The target was glutaredoxin from Xanthomonadales.

Target sequence: MDVVDEIKAIVAAHPIVLFMKGTPEFPTCGFSDRAVKALEAAGAVFHPVNVLADPRIRAGLPHYSNWPTFPQLFLLGEFIGGCDIVEDLHAAGELKRMAAEVAGADS

Starting binder: DEEDEDLSIEEKEELLERLRRRLDALTEILLFLEDQSQYYSQYYYYYGYLSEEEEEAAEIIYILYRYYEKIYSRIIIRYLITERRLERARQ

Co-folded model of the target and the binder:
């Protein structure tokens, strides 16, 4: 299976996906840690993907998203941003709003 | 960009080359900063603390990452839009 098809399937299956280094319990990079903290503070239900456990996704995702580093946040199948963008959205209250909207859209 | 839309095919090609070089340089910087952030996170996990100097270094790394991430964001958007415009102009 092509890794792009796998990435598309993951981001289609979950409203909020965070590709990160490590897990939410044990982030291995400060940038991934900051994104997890922002999502948790916003009350978001999200699907984490530890790219250190999947070298194909780690290598392929930057080509798919046009973004070179982790973390990478996806919302409703669309790439939203990395660490800085996630934190800016959180500081503006937008991350909480977006998280609440997708939680209500269980159709 | 509106000004970019008026560029000739050759000018768009030259712009894409310049933007690509900047994106490549920024990618190297961003990957370096990510590796440094990982280093301090793993160090903290293993030793349970960071010195004041190490905490300052980790914060500087984050500040620099945010700075270059914003620049990368602007350039990649301009690159992708220009690439699409060039594709349409060649058809």
């Amino acid at each position: 299976m092509d890794v792009v098809d796998e990435i598309k399937a993951i981001v289609a299956a979950h409203p909020i996906v965070l590709f990160m280094k490590g897990t939410p319990e044990f982030p291995t990079c400060g940038f991934s840690d900051r994104a997890v903290k922002a999502l948790e503070a916003a009350g978001a239900v999200f699907h984490p993907v530890n790219v250190l456990a999947d070298p194909r996704i780690r290598a392929g995702l930057p080509h798919y998203s046009n973004w070179p580093t982790f973390p990478q946040l996806f919302l409703l199948g669309e790439f939203i941003g990395g660490c800085d963008i996630v934190e800016d959205l959180h500081a503006a209250g937008e991350l909480k709003r977006m998280a609440a909207e997708v939680a209500g859209a269980d159709s | 960009d509106e000004e970019d839309e008026d560029l000739s095919i050759e000018e768009k090609e030259e712009l894409l080359e310049r933007l690509r070089r900047r994106l490549d340089a920024l990618t190297e910087i961003l990957l370096f900063l990510e590796d440094q952030s990982q280093y301090y996170s793993q160090y903290y996990y293993y030793y349970g603390y960071l010195s004041e100097e190490e905490e300052e270094a980790a914060e500087i790394i984050y500040i620099l990452y945010r700075y270059y991430e914003k620049i990368y964001s602007r350039i990649i958007i301009r690159y992708l839009i220009t690439e699409r415009r060039l594709e349409r102009a060649r058809q």

All structures and binding outcomes here are model predictions, and experiments might show something different.

## Variant 1: E59D

E59D, in binder helix 3, underperformed the starting design in silico. The glutamate had formed a salt bridge with target R34, whereas aspartate made no consistent contact, probably because it was too short to reach. Binder R66 also lost its salt bridge with target D84. The starting design remained the incumbent.

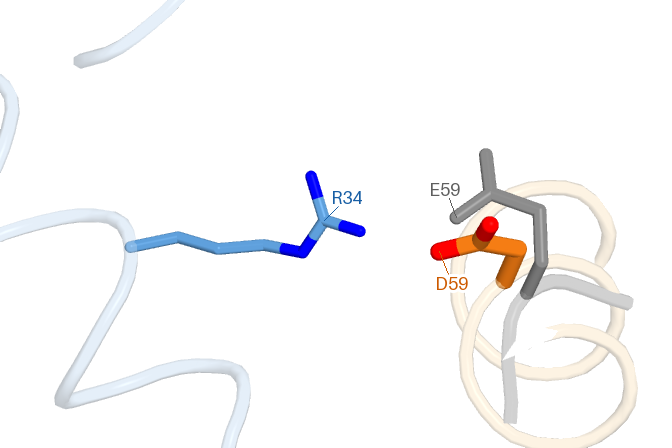
E59D beside target R34, with the old side chain in gray, the new one in orange and target residues in blue. These views use one predicted model apiece and draw its polar contacts as dashes; the text goes by what most predictions agree on, which may be fewer bonds.

## Variant 2: L80A

The helix 3 replacement L80A underperformed by a wide margin in silico. Leucine had only grazed target N66, yet with alanine the complex could not be modelled reliably. So faint a contact does not explain the size of the effect.

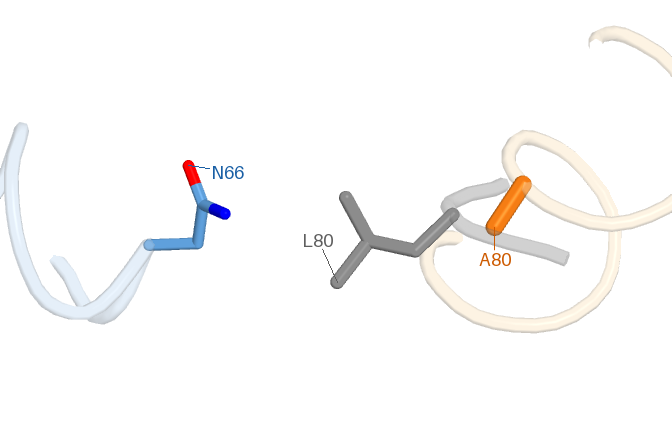
L80A, shown with target N66.

## Variant 3: L33I

With L33I in helix 2, the binder substantially underperformed the incumbent in silico. Isoleucine rested against target F31, which leucine had scarcely reached, so the contacts do not account for the decline. Its β-branched shape may have suited this helical position poorly.

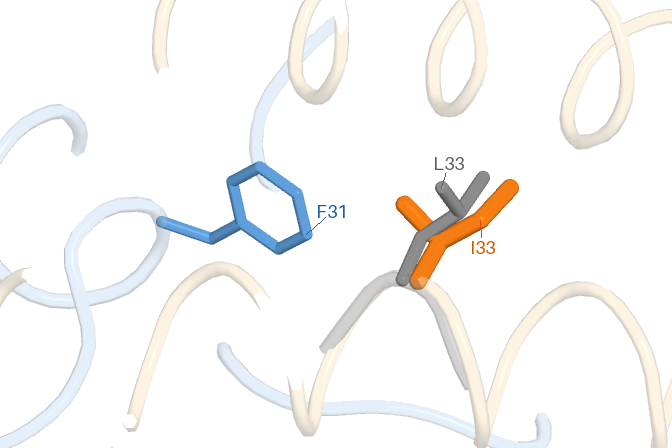
L33I, shown with target F31.

## Variant 4: L80H

L80H, in helix 3, greatly underperformed in silico. Histidine lay against target N66 and hydrogen-bonded to it, replacing the glancing contact of leucine. As with alanine, the interface offered no clear explanation, although leucine's hydrophobic bulk might support the binder's own structure.

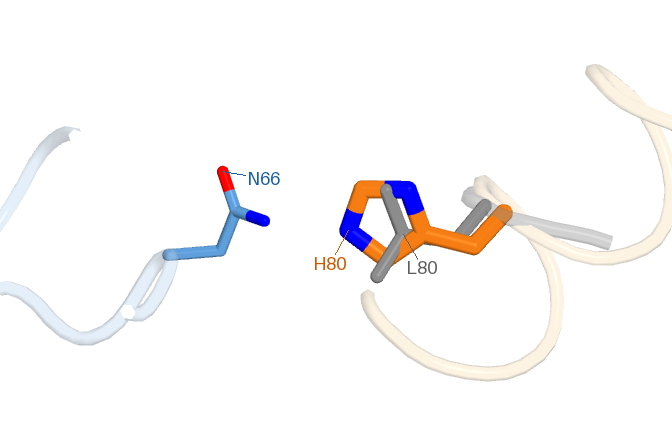
L80H next to target N66.

## Variant 5: Y65L

Y65L, in helix 3, underperformed markedly in silico. Tyrosine had covered target F31 and T69 and hydrogen-bonded to the latter. Leucine contacted F31 and C83 but no longer T69. Binder E69 and Y72 lost hydrogen bonds to the backbone of target C83 and N66, respectively, while binder S37 gained one to that of F31. A flat ring probably filled this site better than a branched aliphatic chain.

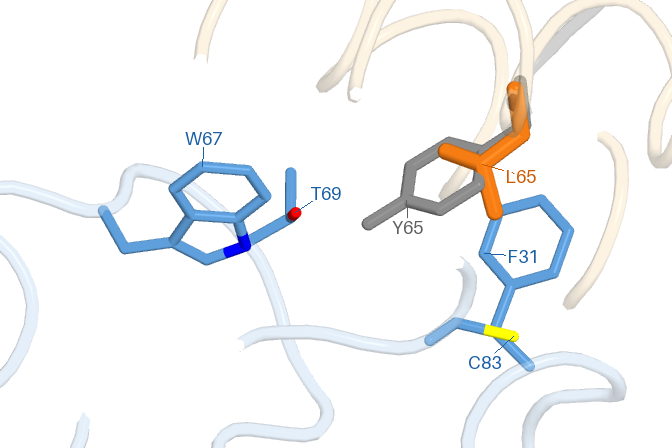
Y65L among target F31, W67, T69 and C83.

## Variant 6: Y62F

In silico, the helix 3 replacement Y62F underperformed the incumbent. Phenylalanine kept contact with target F31 and R34 and added C83, but lacked tyrosine's hydrogen bond to E87. Binder E69 also lost its hydrogen bonds to the backbone of target C83 and D84. This wider disturbance may have mattered more than the missing bond to E87.

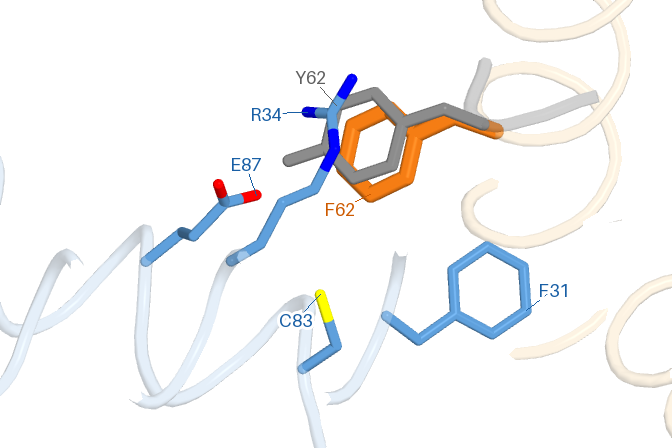
Y62F with target F31, R34, C83 and E87.

## Variant 7: K70A

K70A, in helix 3, severely underperformed in silico. Lysine had formed salt bridges with target D84 and D88, and the alanine variant yielded no dependable binding arrangement. This acidic patch appeared to need a long, positively charged partner.

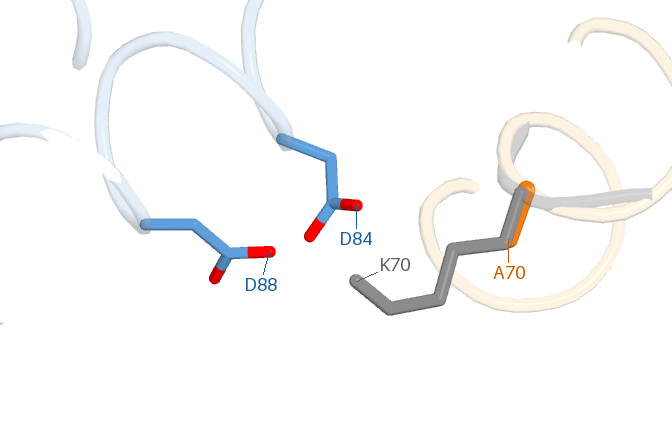
K70A, overlaid on the earlier design's pose, with target D84 and D88.

## Variant 8: R66Q

R66Q, one turn earlier in helix 3, underperformed heavily in silico. Arginine had also paired with target D84 and D88, and with glutamine the binder's placement became uncertain. A neutral polar side chain apparently could not substitute for the charge, even with binder K70 still present.

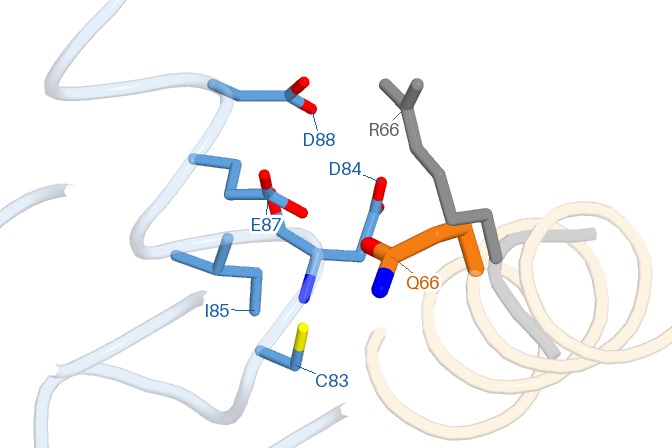
R66Q, overlaid on the earlier design's pose, near target D84, E87 and D88.

## Variant 9: D35W

The helix 2 variant D35W underperformed sharply in silico. Aspartate had been marginally in contact with target K21, and tryptophan found no lasting partner. Binder R66 and K70 both lost their salt bridges with target D84. Removing a negative charge near K21, or adding bulk, may have unsettled the interface.

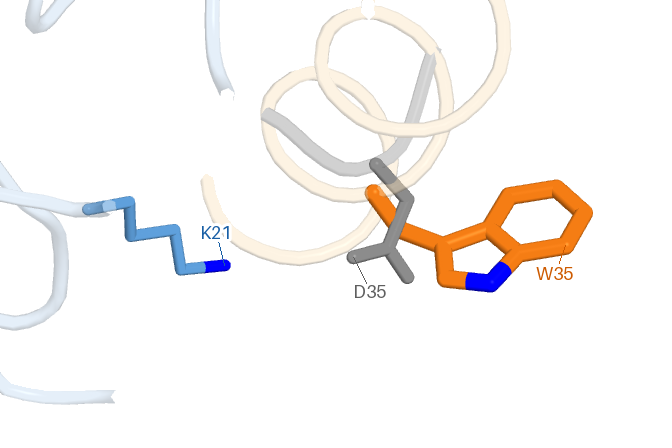
D35W near target K21.

## Variant 10: E69K

E69K, in helix 3, strongly underperformed in silico. Glutamate had contacted target W67, G82 and D84 and hydrogen-bonded to the backbone of C83 and D84. The lysine variant bound in a different modelled pose, with the new residue against target W67, F79 and I85. Lysine cannot accept hydrogen bonds from backbone amides, and that loss probably outweighed any relief of repulsion from D84.

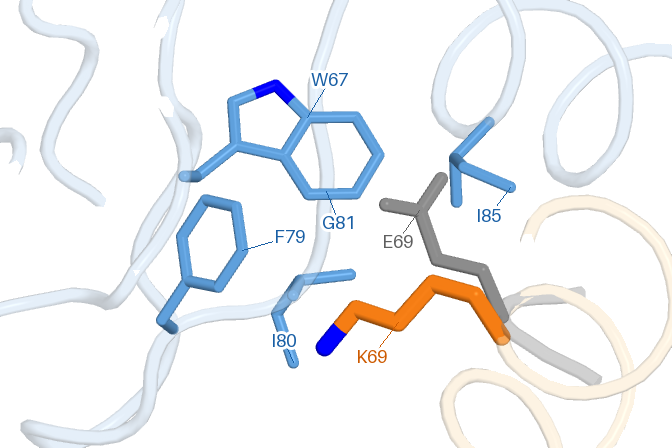
E69K with target W67, F79 and I85, the old binder overlaid on the new pose.

## Variant 11: S41T

S41T, in helix 2, outperformed the incumbent in silico. Like serine, threonine lay against target T28 and C29 and hydrogen-bonded to the G30 backbone. Binder Y45 additionally met target P27 and hydrogen-bonded to its backbone. The extra methyl group may have seated the helix more snugly against this loop while preserving the hydroxyl. The variant became the incumbent.

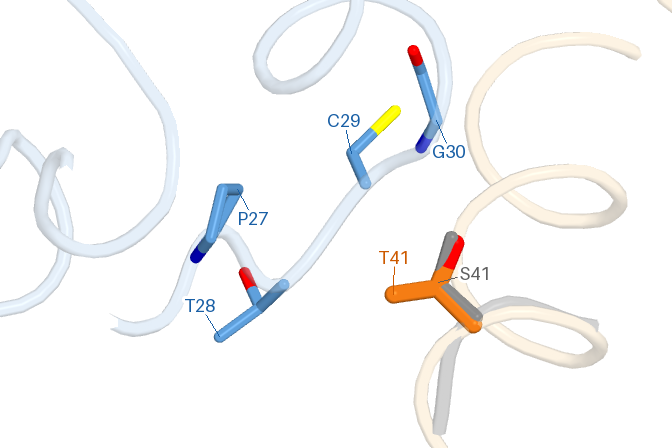
S41T beside target P27, T28, C29 and G30.

## Variant 12: Y65F

Added to S41T, the helix 3 replacement Y65F outperformed the incumbent in silico. Phenylalanine gave up the hydrogen bond to target T69 but stayed against F31 and T69 and also reached C83. Binder E69 gained a hydrogen bond to target W67 and no longer had an unfavorable charge contact with D84, although binder Y72 lost its bond to the target N66 backbone. Taken with Y65L, this suggested that the ring mattered and the hydroxyl was dispensable. S41T/Y65F was carried forward.

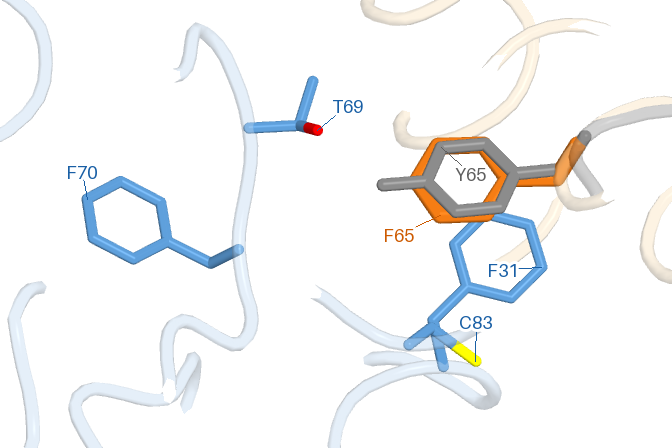
Y65F among target F31, T69, F70 and C83.

## Variant 13: E69F

E69F, in helix 3, substantially underperformed the incumbent in silico. Glutamate's hydrogen bonds to target W67 and the backbone of C83 and D84 disappeared. The pose changed, leaving phenylalanine against target W67, F79 and I85, as lysine had been. Hydrophobic contact apparently could not replace the carboxylate as an anchor.

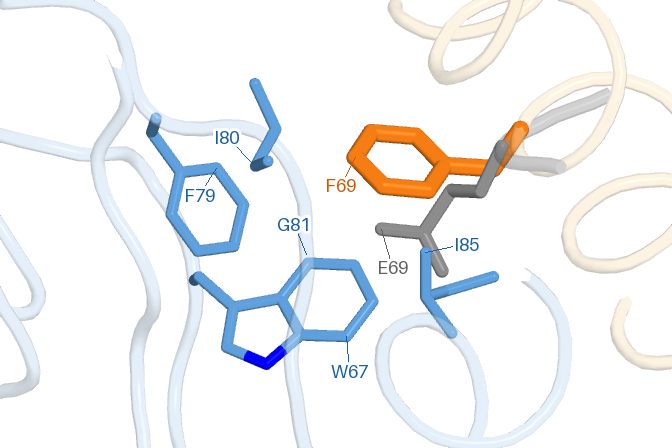
E69F with target W67, F79 and I85, the old binder overlaid on the new pose.

## Variant 14: Y62R

With Y62R in helix 3, the design underperformed in silico. Arginine retained contact with target F31 and R34 but lost C83 and the hydrogen bond to E87. It also placed a positive charge beside R34, whose salt bridge with binder E59 was lost. Repulsion between the arginines was a plausible contributor.

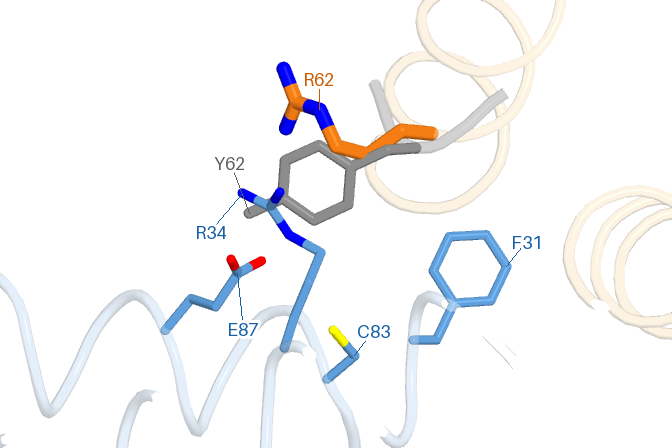
Y62R with target F31, R34, C83 and E87.

## Variant 15: F65K

F65K, in helix 3, greatly underperformed in silico. Phenylalanine had nestled among target F31, T69 and C83, and with lysine no reliable complex emerged. A flexible, charged side chain was probably a poor match for this largely nonpolar site.

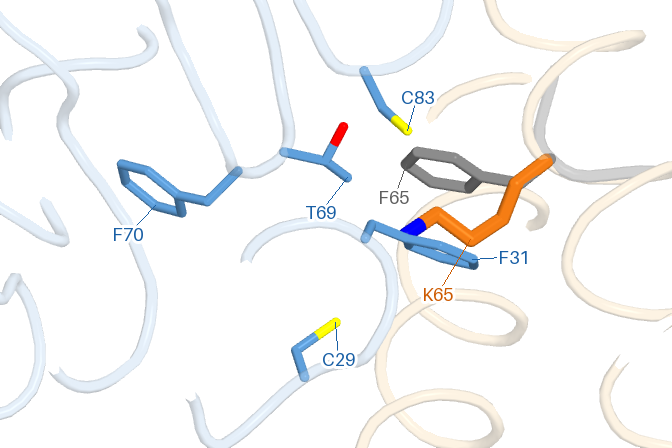
F65K, overlaid on the earlier design's pose, with target F31, T69 and C83.

## Variant 16: E69D

The helix 3 replacement E69D underperformed the incumbent in silico. Aspartate still touched target W67 and D84 and hydrogen-bonded to the D84 backbone, but lost the bonds to W67 and the C83 backbone. The penalty was smaller than with lysine or phenylalanine, suggesting that the carboxylate preserved some anchoring while glutamate's length was needed to complete it.

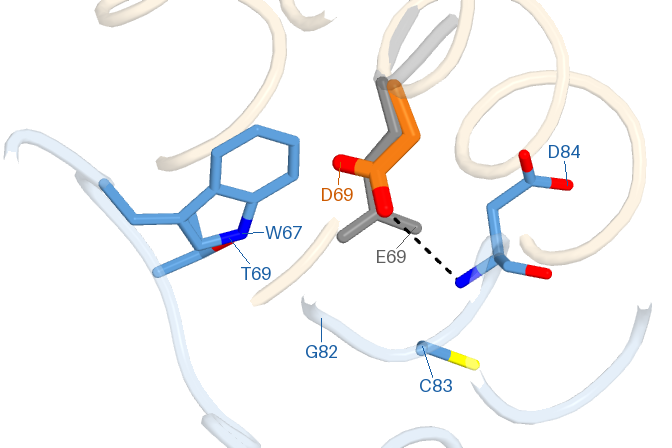
E69D beside target W67, C83 and D84.

## Variant 17: Y62L

Y62L, in helix 3, roughly matched the incumbent in silico and was not retained. Leucine stayed against target F31 and R34 without reaching C83 or E87. The salt bridge from binder E59 to target R34 and the hydrogen bond from binder E69 to target W67 also lapsed. Neither a ring nor the E87 bond therefore seemed essential, and the contacts did not settle why leucine was tolerated when phenylalanine, in the starting design, was not.

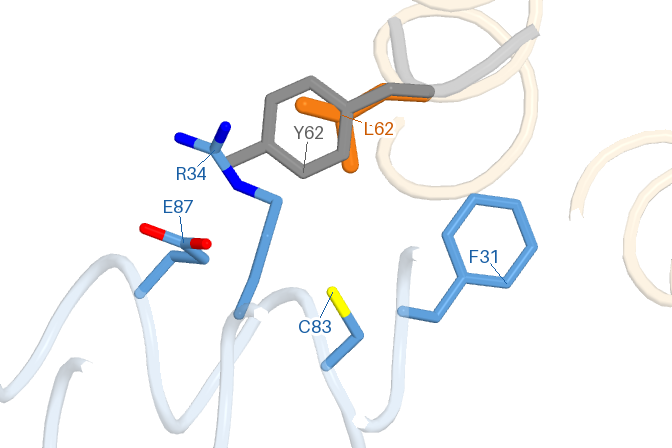
Y62L with target F31, R34, C83 and E87.

## Variant 18: L33E

In silico, L33E in helix 2 performed about as well as the incumbent, which was kept. Glutamate, like leucine, only brushed target F31, and binder E69 lost its hydrogen bond to target W67. Tolerance of a charge suggested a peripheral position, where the earlier isoleucine penalty might have reflected shape.

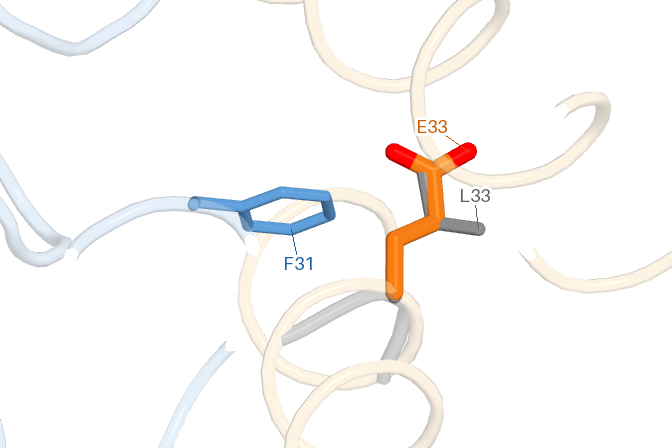
L33E, shown with target F31.

## Final design

The best design was S41T/Y65F, which far outperformed the starting binder in silico and had a confidently predicted interface.

Final binder: DEEDEDLSIEEKEELLERLRRRLDALTEILLFLEDQSQYYTQYYYYYGYLSEEEEEAAEIIYILFRYYEKIYSRIIIRYLITERRLERARQ

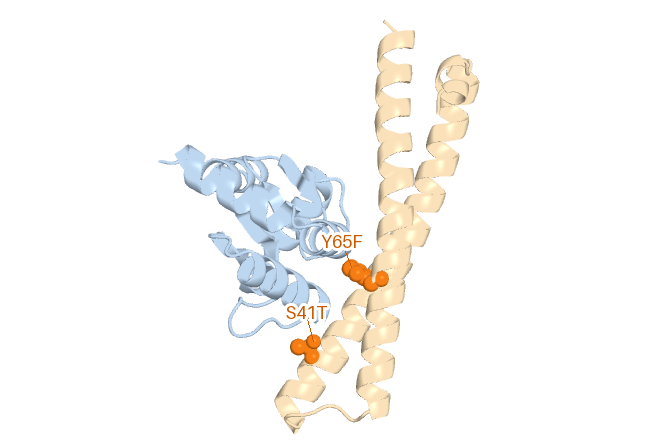
The final complex, with the target in pale blue, the binder in pale orange and the S41T/Y65F side chains as orange spheres.

The predictions favored a helix 3 that combined nonpolar contact with well-placed charges. Binder position 65 was best served by phenylalanine against target F31, T69 and C83. Position 69 favored glutamate, long enough to hydrogen-bond to target W67 and the backbone of C83 and D84. Positive side chains at binder positions 66 and 70 complemented target D84 and D88. Near target R34, glutamate was preferred to aspartate at binder position 59, and either tyrosine or leucine served at 62.

On helix 2, the predictions favored threonine at position 41, with its hydroxyl bonded to the target G30 backbone. Binder E34 and Q38 engaged target K21, and binder Y45 met target F26 and P27, but these positions were not varied.

The predictions disfavored removing the charge at binder positions 66 or 70, shortening or losing the acidic side chain at 69, leucine or lysine at 65, and arginine or phenylalanine at 62. They also favored keeping binder L80 and D35 and avoiding isoleucine at 33, although these positions originally had little contact with the target. Added contacts alone, as with L33I and L80H, did not ensure better predicted binding.